User: The target is a regulatory protein from Eubacteriales, possibly just one domain of it: MKFVDIGFGNIASAERILCIAAADSAPIRRMIQDARDRSMLVDACAGKKCRSVIVMDSDHVVTSAIEVNELREELRR
The starting binder is a nanobody (VHH): QLQLVESGGGLVQAGGSMRLSCAASRNVDDWFVGWHRQAPGKQRELVAKILYELTYYADSVKGRFTISRDNTKNTVYLQMNSLKVEDTAVYYCAASRLFERGEYWGQGTQVTVSS

In silico complex, binder last:
């Protein structure tokens, strides 16, 4: 099972990642808040600005301070 | 209640292109909308889906297929390029909400890729 570093000592299973995007649009910010309200949010930003959002195949939403292009490069390895 | 209507399928030569459309009966801006396909004798598989800027593609179609949407028309598109005979299938539009169970399905549109 391959894992991807999502910052600050957190890792996620690459096979369980459905899709990723930058965390900077209004619809994405609303989605993040909705996930938080439903206890489906995993906040991996460690107090820094969240730059990316990851949707897992379980519907969990993960926020990361790593930029989306950096995550894409990690997933390619 | 949501209704999905697929269009744009048909016969195309290998190497060709085709665009499928999925028209939703109401606003789906906050829904995952996507495409599944079922080839004869095979299980239905997820091909691509989209929610906001989030996109998913099956490995078998990456680089060849592009999903997009026009929220003003409540329509999701699948642009299929570099088509292969293996892409022959009935393509179904499906929609679901994140964090909610259940999916809505269209009736399907046939795509046939000839060599």
């Amino acid at each position: 099972m391959k894992f991807v570093d999502i910052g600050f000592g957190n890792i996620a299973s690459a096979e369980r990642i459905l899709c990723i995007a930058a965390a900077d649009s209004a619809p994405i910010r609303r989605m993040i808040q909705d996930a938080r309200d439903r206890s489906m949010l995993v906040d991996a930003c460690a107090g820094k600005k969240c730059r990316s959002v990851i949707v897992m195949d379980s519907d969990h939403v993960v926020t990361s301070a790593i930029e989306v292009n950096e995550l894409r490069e990690e997933l390619r390895r | 209640q949501l209704q999905l209507v697929e269009s744009g399928g048909g016969l195309v030569q290998a190497g060709g292109s085709m665009r499928l459309s999925c028209a939703a009966s109401r606003n789906v801006d906050d829904w995952f909308v996507g495409w599944h396909r079922q080839a004869p004798g095979k299980q239905r598989e997820l091909v691509a889906k989209i929610l906001y800027e989030l996109t998913y593609y099956a490995d078998s179609v990456k680089g060849r297929f592009t999903i997009s949407r026009d929220n003003t028309k409540n329509t999701v598109y699948l642009q299929m390029n570099s088509l292969k005979v293996e892409d022959t299938a009935v393509y179904y539009c499906a929609a679901s909400r994140l964090f909610e169970r259940g999916e809505y399905w269209g009736q399907g549109t046939q795509v046939t890729v000839s060599s």
Where do they meet?

Expert: The target offers a largely nonpolar patch, with Leu18 to Ala21, Val55 and Val61 on strands and Pro27, Ile28 and Met31 on a helix, alongside polar residues such as Ser25, Arg38 and Asp59. The binder reaches it with all three CDR loops. Numbering runs sequentially along each chain and follows no antibody scheme. All structures and binding effects here are computed predictions, not experimental measurements.

User: Binder Tyr52 rests against target Pro27, Ile28 and Met31, while its neighbour Glu53 hydrogen-bonds to target Ser25 and touches Ile28. What does Tyr52Lys/Glu53Asp do?

Expert: It is predicted to destabilize the complex severely, so the starting design remains the incumbent, the best so far. No reliable pose emerges. Losing the ring or shortening the acid's reach could each be responsible.

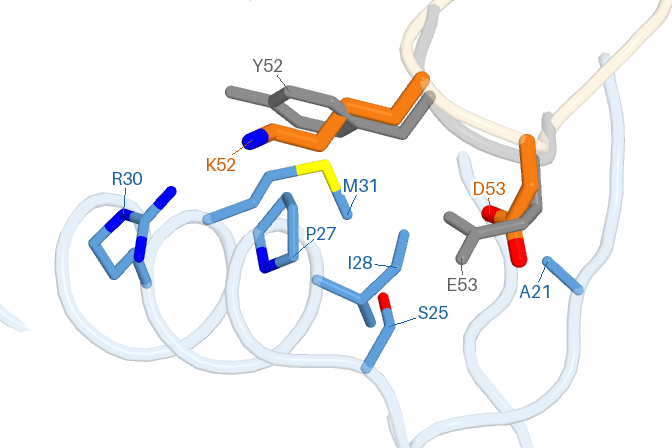
Tyr52Lys/Glu53Asp is laid onto the earlier pose, with old side chains gray, new ones orange and target residues, including Ser25, Pro27 and Ile28, blue. In every panel, a dashed line is a polar contact in that particular model; only those that persist from model to model count as bonds in the text.

User: In CDR1, Phe32 lies against target Cys19. How does Phe32Leu fare?

Expert: Predicted affinity decreases sharply, and the binder cannot be placed with confidence. Leucine is also hydrophobic, so the size or flatness of the ring probably matters against this strand.

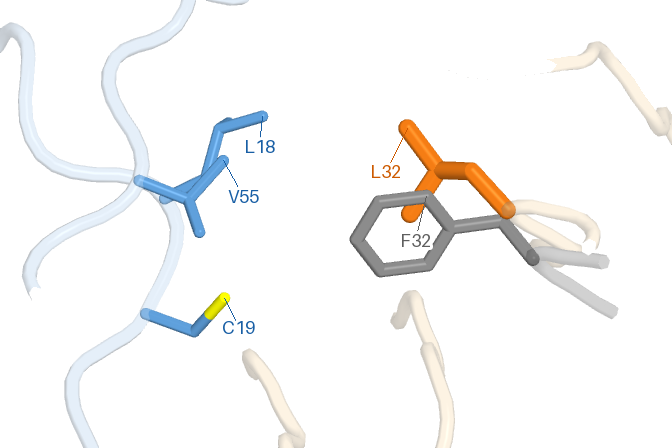
Phe32Leu is shown with target Leu18, Cys19 and Val55.

User: What about Leu98Met in CDR3, where the leucine touches target Met31 and Asp59?

Expert: This candidate scores above the incumbent and replaces it. Met98 touches the same target residues, so the contacts alone don't explain the gain. Its flexible, unbranched chain may settle between them more easily.

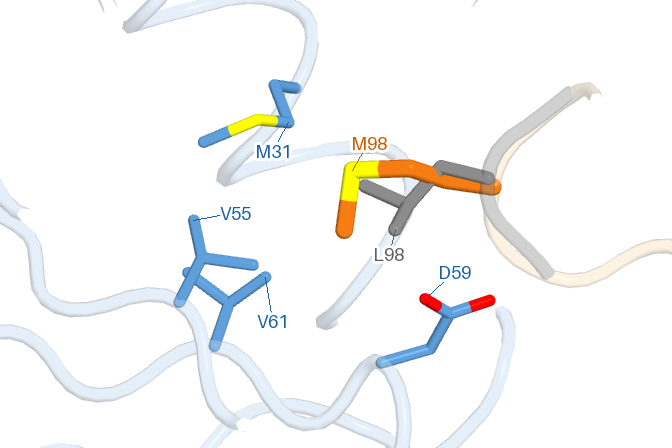
Leu98Met appears beside target Met31, Val55, Asp59 and Val61.

User: Binder Phe99 sits among target Asp34, Ala35, Arg38, Met40, Asp59 and Val61, with backbone hydrogen bonds to Arg38 and Asp59. Binder Glu100 only grazes that arginine. What happens with Phe99Gln/Glu100Trp?

Expert: The pair is predicted to be very harmful and gives no dependable pose. A polar amide seems a poor substitute for a ring nestled between helix and strand, though the bulky tryptophan could also be at fault.

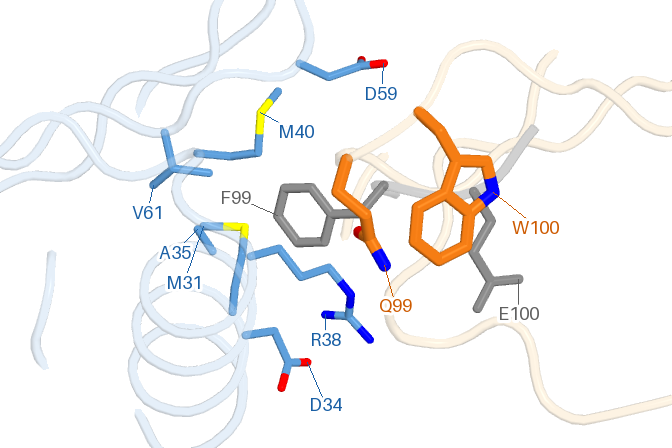
Phe99Gln/Glu100Trp is shown with target residues including Arg38, Met40 and Asp59.

User: Trp31 in CDR1 makes no consistent contact with the target. What is expected of Trp31Tyr?

Expert: Predicted affinity increases, and Tyr31 is carried forward with Met98. The tyrosine has no lasting target contact either, and binder Tyr52 loses its packing against target Ile28 and Met31. The contacts don't account for the improvement, though an effect on loop shape is possible.

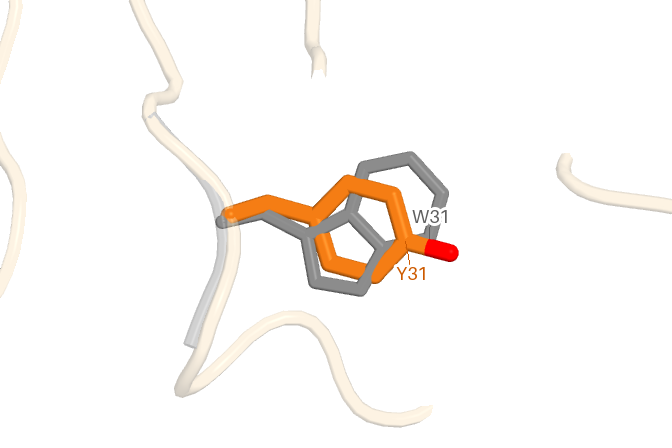
Trp31Tyr is shown with no target residue near enough to draw.

User: That leaves binder Tyr52 against target Pro27. How does Tyr52Trp compare?

Expert: It scores far below the incumbent, with no trustworthy pose. Aromatic rings often stack well on proline, but the larger indole may not fit at this end of the helix.

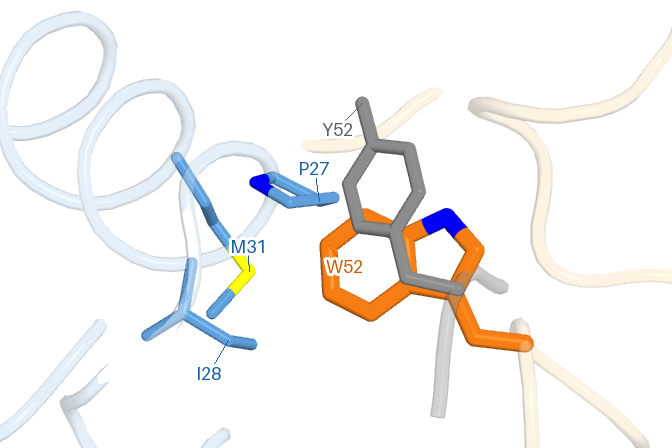
Tyr52Trp appears with target Pro27, Ile28 and Met31.

User: And Tyr52Leu, at the same contact with target Pro27?

Expert: Predicted affinity decreases steeply, and the binder's placement becomes uncertain. Taken with the tryptophan result, this suggests that hydrophobicity is not enough and that tyrosine's shape, or perhaps its hydroxyl, matters.

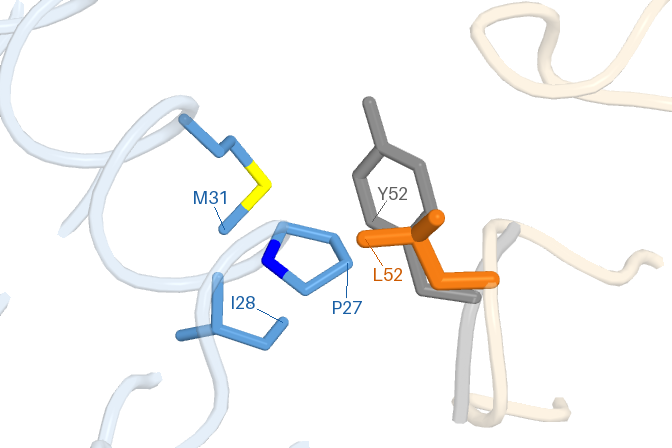
Tyr52Leu is overlaid on the earlier pose beside target Pro27, Ile28 and Met31.

User: What does Phe99Leu do in the pocket lined by target Ala35, Arg38, Met40 and Val61?

Expert: It is predicted to destabilize the complex greatly, leaving no convincing pose. Here the loss belongs to position 99 alone. Leucine probably cannot span the surface that the ring covers.

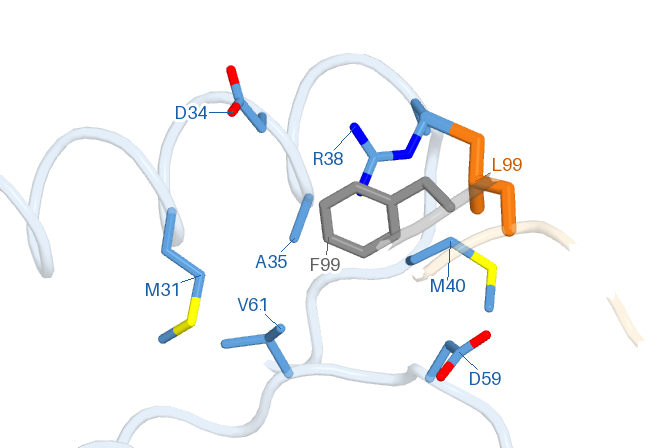
Phe99Leu is drawn among target residues including Ala35, Arg38, Met40 and Val61.

User: Tyr56 in CDR2 leans on target Leu18. How about Tyr56Ser?

Expert: The edit is predicted to be very harmful, and no binding arrangement is well supported. A small polar serine would presumably leave the greasy leucine side chain uncovered.

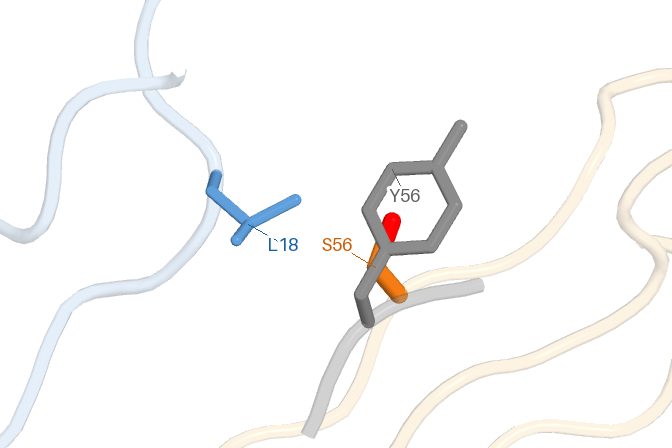
Tyr56Ser is shown beside target Leu18.

User: Binder Thr55 just brushes target Cys19. What follows from Thr55Asn?

Expert: It is predicted to be harmless, scoring about level with the incumbent, which keeps Thr55. Asn55 makes the same glancing contact, suggesting that little depends on it. Binder Tyr52 regains target Ile28, while binder Glu53 loses both its contact with Ile28 and its proximity to the like-charged target Asp24. Those shifts may offset one another.

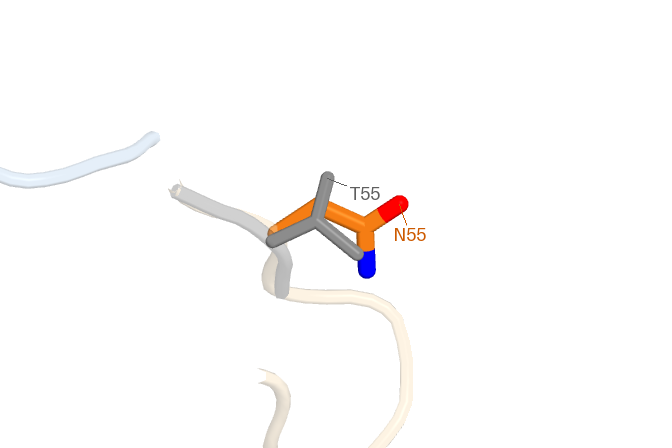
Thr55Asn appears with no target residue within drawing range.

User: Binder Leu54 is surrounded by target Cys19, Ile20, Ala21, Ile28, Met31 and Val55. What is the prediction for Leu54Trp?

Expert: The candidate scores far below the incumbent and has no reliable pose. Leucine appears to fill a snug hydrophobic hollow between the strands and the helix, where an indole would probably be too large.

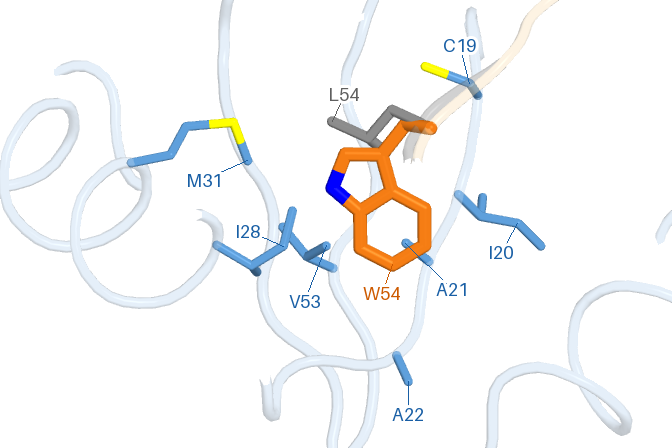
Leu54Trp is laid onto the earlier pose among target residues including Cys19, Ala21, Ile28 and Met31.

User: With binder Tyr52 on target Pro27 and binder Thr55 skimming target Cys19, how does Tyr52Phe/Thr55Phe do?

Expert: Predicted affinity decreases greatly, and the pose is unresolved. The tyrosine hydroxyl may matter, or a ring at position 55 may crowd the loop. This candidate cannot separate the two.

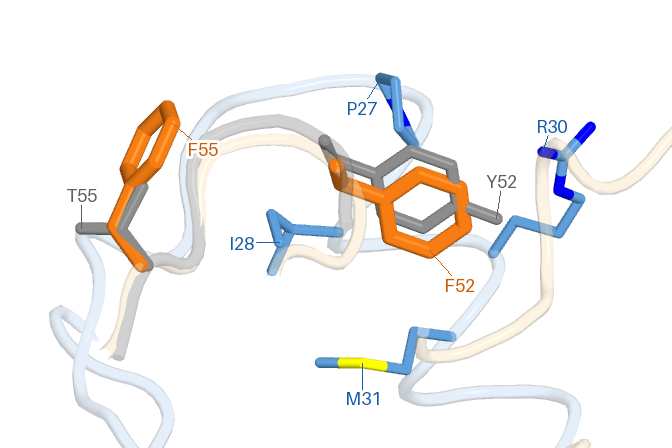
Tyr52Phe/Thr55Phe is shown with target Pro27, Ile28, Arg30 and Met31.

User: Binder Lys49 lies against target Leu18. What about Lys49Arg?

Expert: It is predicted to destabilize the complex strongly, with no credible placement of the binder. The charge is unchanged, so shape is the likelier cause: lysine's slim chain may fit beside the leucine where a broad guanidinium group cannot.

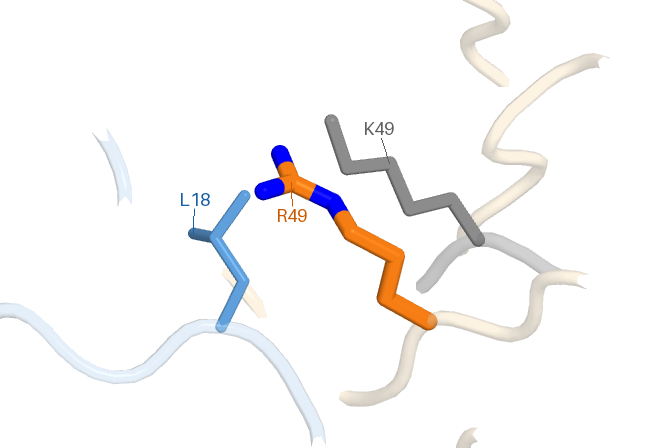
Lys49Arg appears next to target Leu18.

User: Binder Thr55 has only its faint contact with target Cys19, and Ser96 in CDR3 has no regular partner on the target. What does Thr55Ile/Ser96Arg do?

Expert: It is predicted to stabilize the complex, and both edits join Tyr31 and Met98 in the incumbent. Arg96 forms a salt bridge with target Asp59, while Ile55 still only grazes Cys19. Binder Tyr52 regains target Ile28, and binder Glu53 no longer touches Ile28 or lies near target Asp24. Those same shifts brought no gain with Thr55Asn, so the salt bridge is a plausible explanation, but neither edit is tested alone.

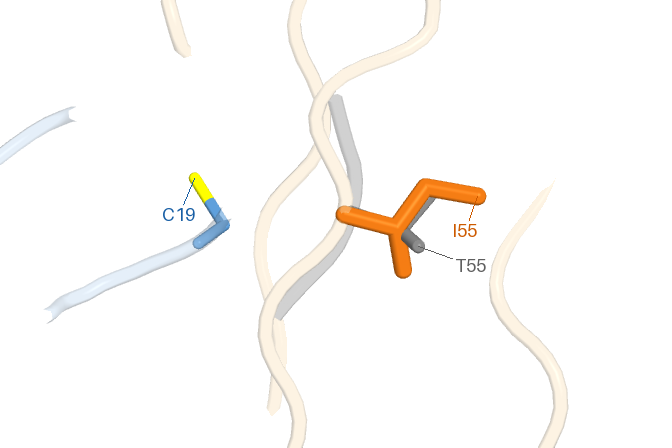
The Thr55Ile edit is shown beside target Cys19.

User: Binder Tyr52 now touches target Pro27 and Ile28, and binder Leu54 occupies its hollow by target Cys19, Met31 and Val55. How does Tyr52Met/Leu54Ile fare?

Expert: It scores far below the incumbent, and no clear pose is found. Methionine gives up the ring, while isoleucine branches closer to the backbone than leucine does. Either change could spoil the fit of CDR2.

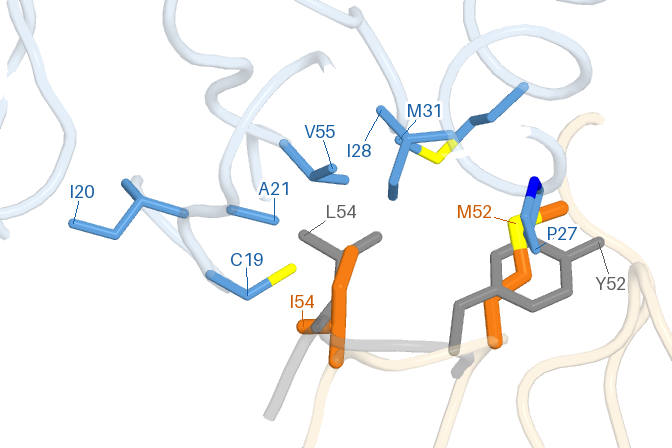
Tyr52Met/Leu54Ile is drawn with target residues including Cys19, Pro27, Ile28 and Met31.

User: Binder Arg96 pairs with target Asp59. What happens with Arg96Leu?

Expert: Predicted affinity decreases sharply. Leu96 finds no stable target contact, and the salt bridge is gone. Binder Phe99 also loses its backbone hydrogen bond to Asp59, and binder Phe32 loses a contact with target Leu18. Since Ile55 is still present, this supports a role for the arginine itself, perhaps in holding CDR3 against the target.

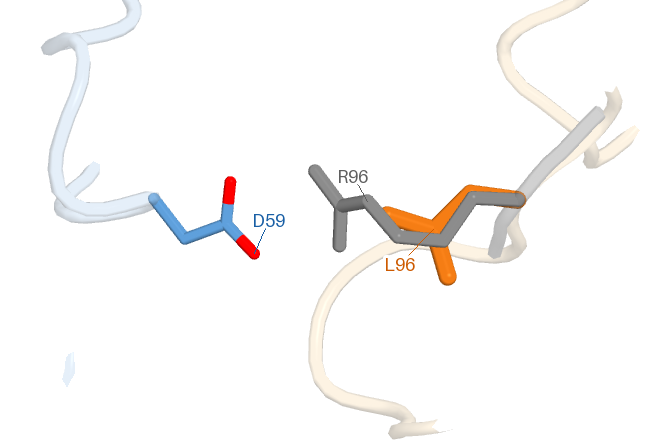
Arg96Leu appears beside target Asp59.

User: What about Tyr56Leu, where the tyrosine meets target Leu18?

Expert: It is predicted to be harmful, so Tyr56 stays. Leu56 still rests on Leu18, and the setback is smaller than with serine. A nonpolar side chain seems to do part of the job, with the broad ring doing it better.

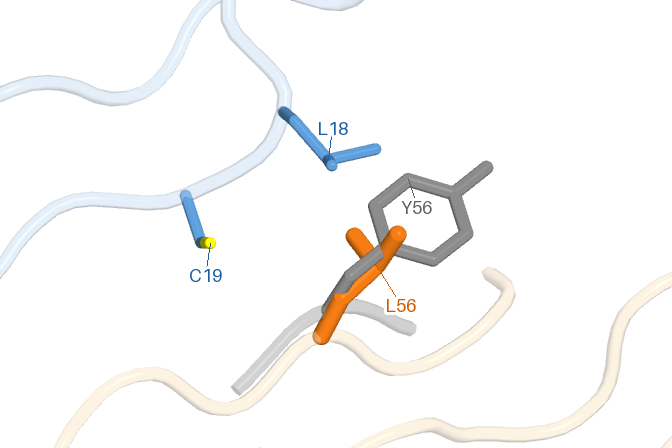
Tyr56Leu is shown with target Leu18 and Cys19.

User: The target residues around binder Phe99 include the acids Asp34 and Asp59 as well as Arg38, Met40 and Val61. How does Phe99Lys compare?

Expert: It is predicted to destabilize the complex severely and yields no dependable pose. Despite the acids, this pocket seems to reward ring packing. A lysine would also bring positive charge near target Arg38.

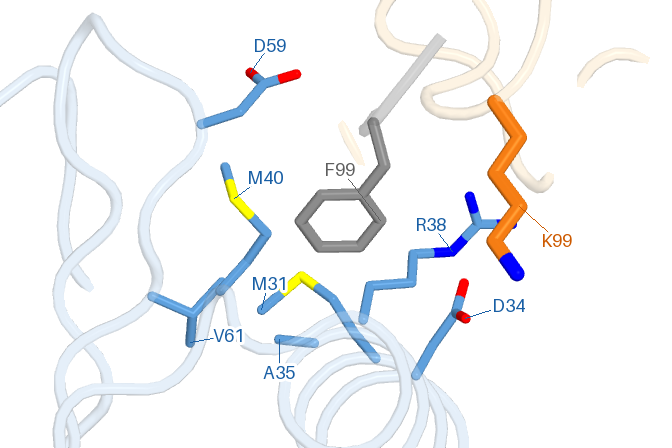
Phe99Lys is overlaid on the earlier pose among target residues including Asp34, Arg38 and Asp59.

User: And Leu54Ile/Phe99His, changing the leucine that touches target Ile28 and Val55 and the ring that touches target Met40 and Val61?

Expert: This candidate scores far below the incumbent, and its placement is uncertain. Histidine is smaller and more polar than phenylalanine, and isoleucine is shaped differently from leucine. Both pockets may suffer, but the loss cannot be assigned to either edit.

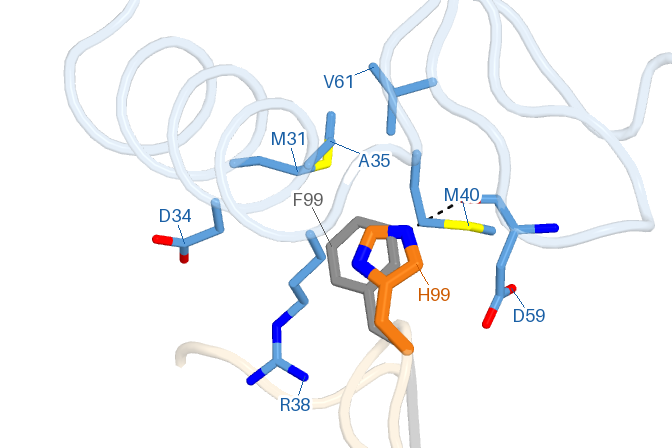
The Phe99His edit appears with target residues including Ala35, Arg38, Met40 and Val61.

User: Which design is best overall?

Expert: The one carrying Trp31Tyr/Thr55Ile/Ser96Arg/Leu98Met, which scores far above the start and has a confidently predicted interface: QLQLVESGGGLVQAGGSMRLSCAASRNVDDYFVGWHRQAPGKQRELVAKILYELIYYADSVKGRFTISRDNTKNTVYLQMNSLKVEDTAVYYCAARRMFERGEYWGQGTQVTVSS

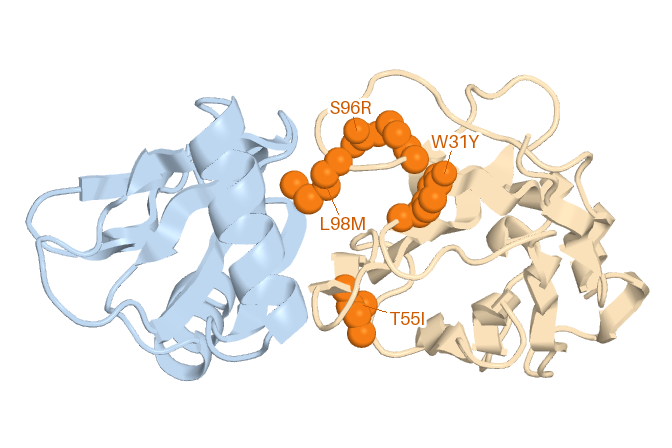
The whole final complex is shown with the target pale blue, the binder pale orange and the side chains that differ from the start as orange spheres.

User: What does this target want from a binder?

Expert: The predictions favor closely fitted hydrophobic anchors: binder Leu54 in the hollow by target Cys19, Ile28 and Val55, and binder Phe99 in the pocket by target Arg38, Met40 and Val61. Around these, they favor binder Phe32, Lys49 and Tyr56 over the strand bearing target Leu18, and binder Tyr52 against target Pro27 and Ile28. In CDR3 they prefer a positive Arg96 facing target Asp59 and a flexible Met98 against target Met31.

Elsewhere on the binder, Tyr31 is preferred to tryptophan for reasons the contacts don't reveal. Glu53 keeps its hydrogen bond to target Ser25 but is never edited alone, and position 55 appears to accept threonine, asparagine or isoleucine.

The predictions argue against tryptophan at binder positions 52 or 54, giving up the rings at 32, 52, 56 or 99, and removing the salt bridge at 96. Even arginine for Lys49 is strongly disfavored, which suggests that side-chain shape matters here as well as charge and hydrophobicity.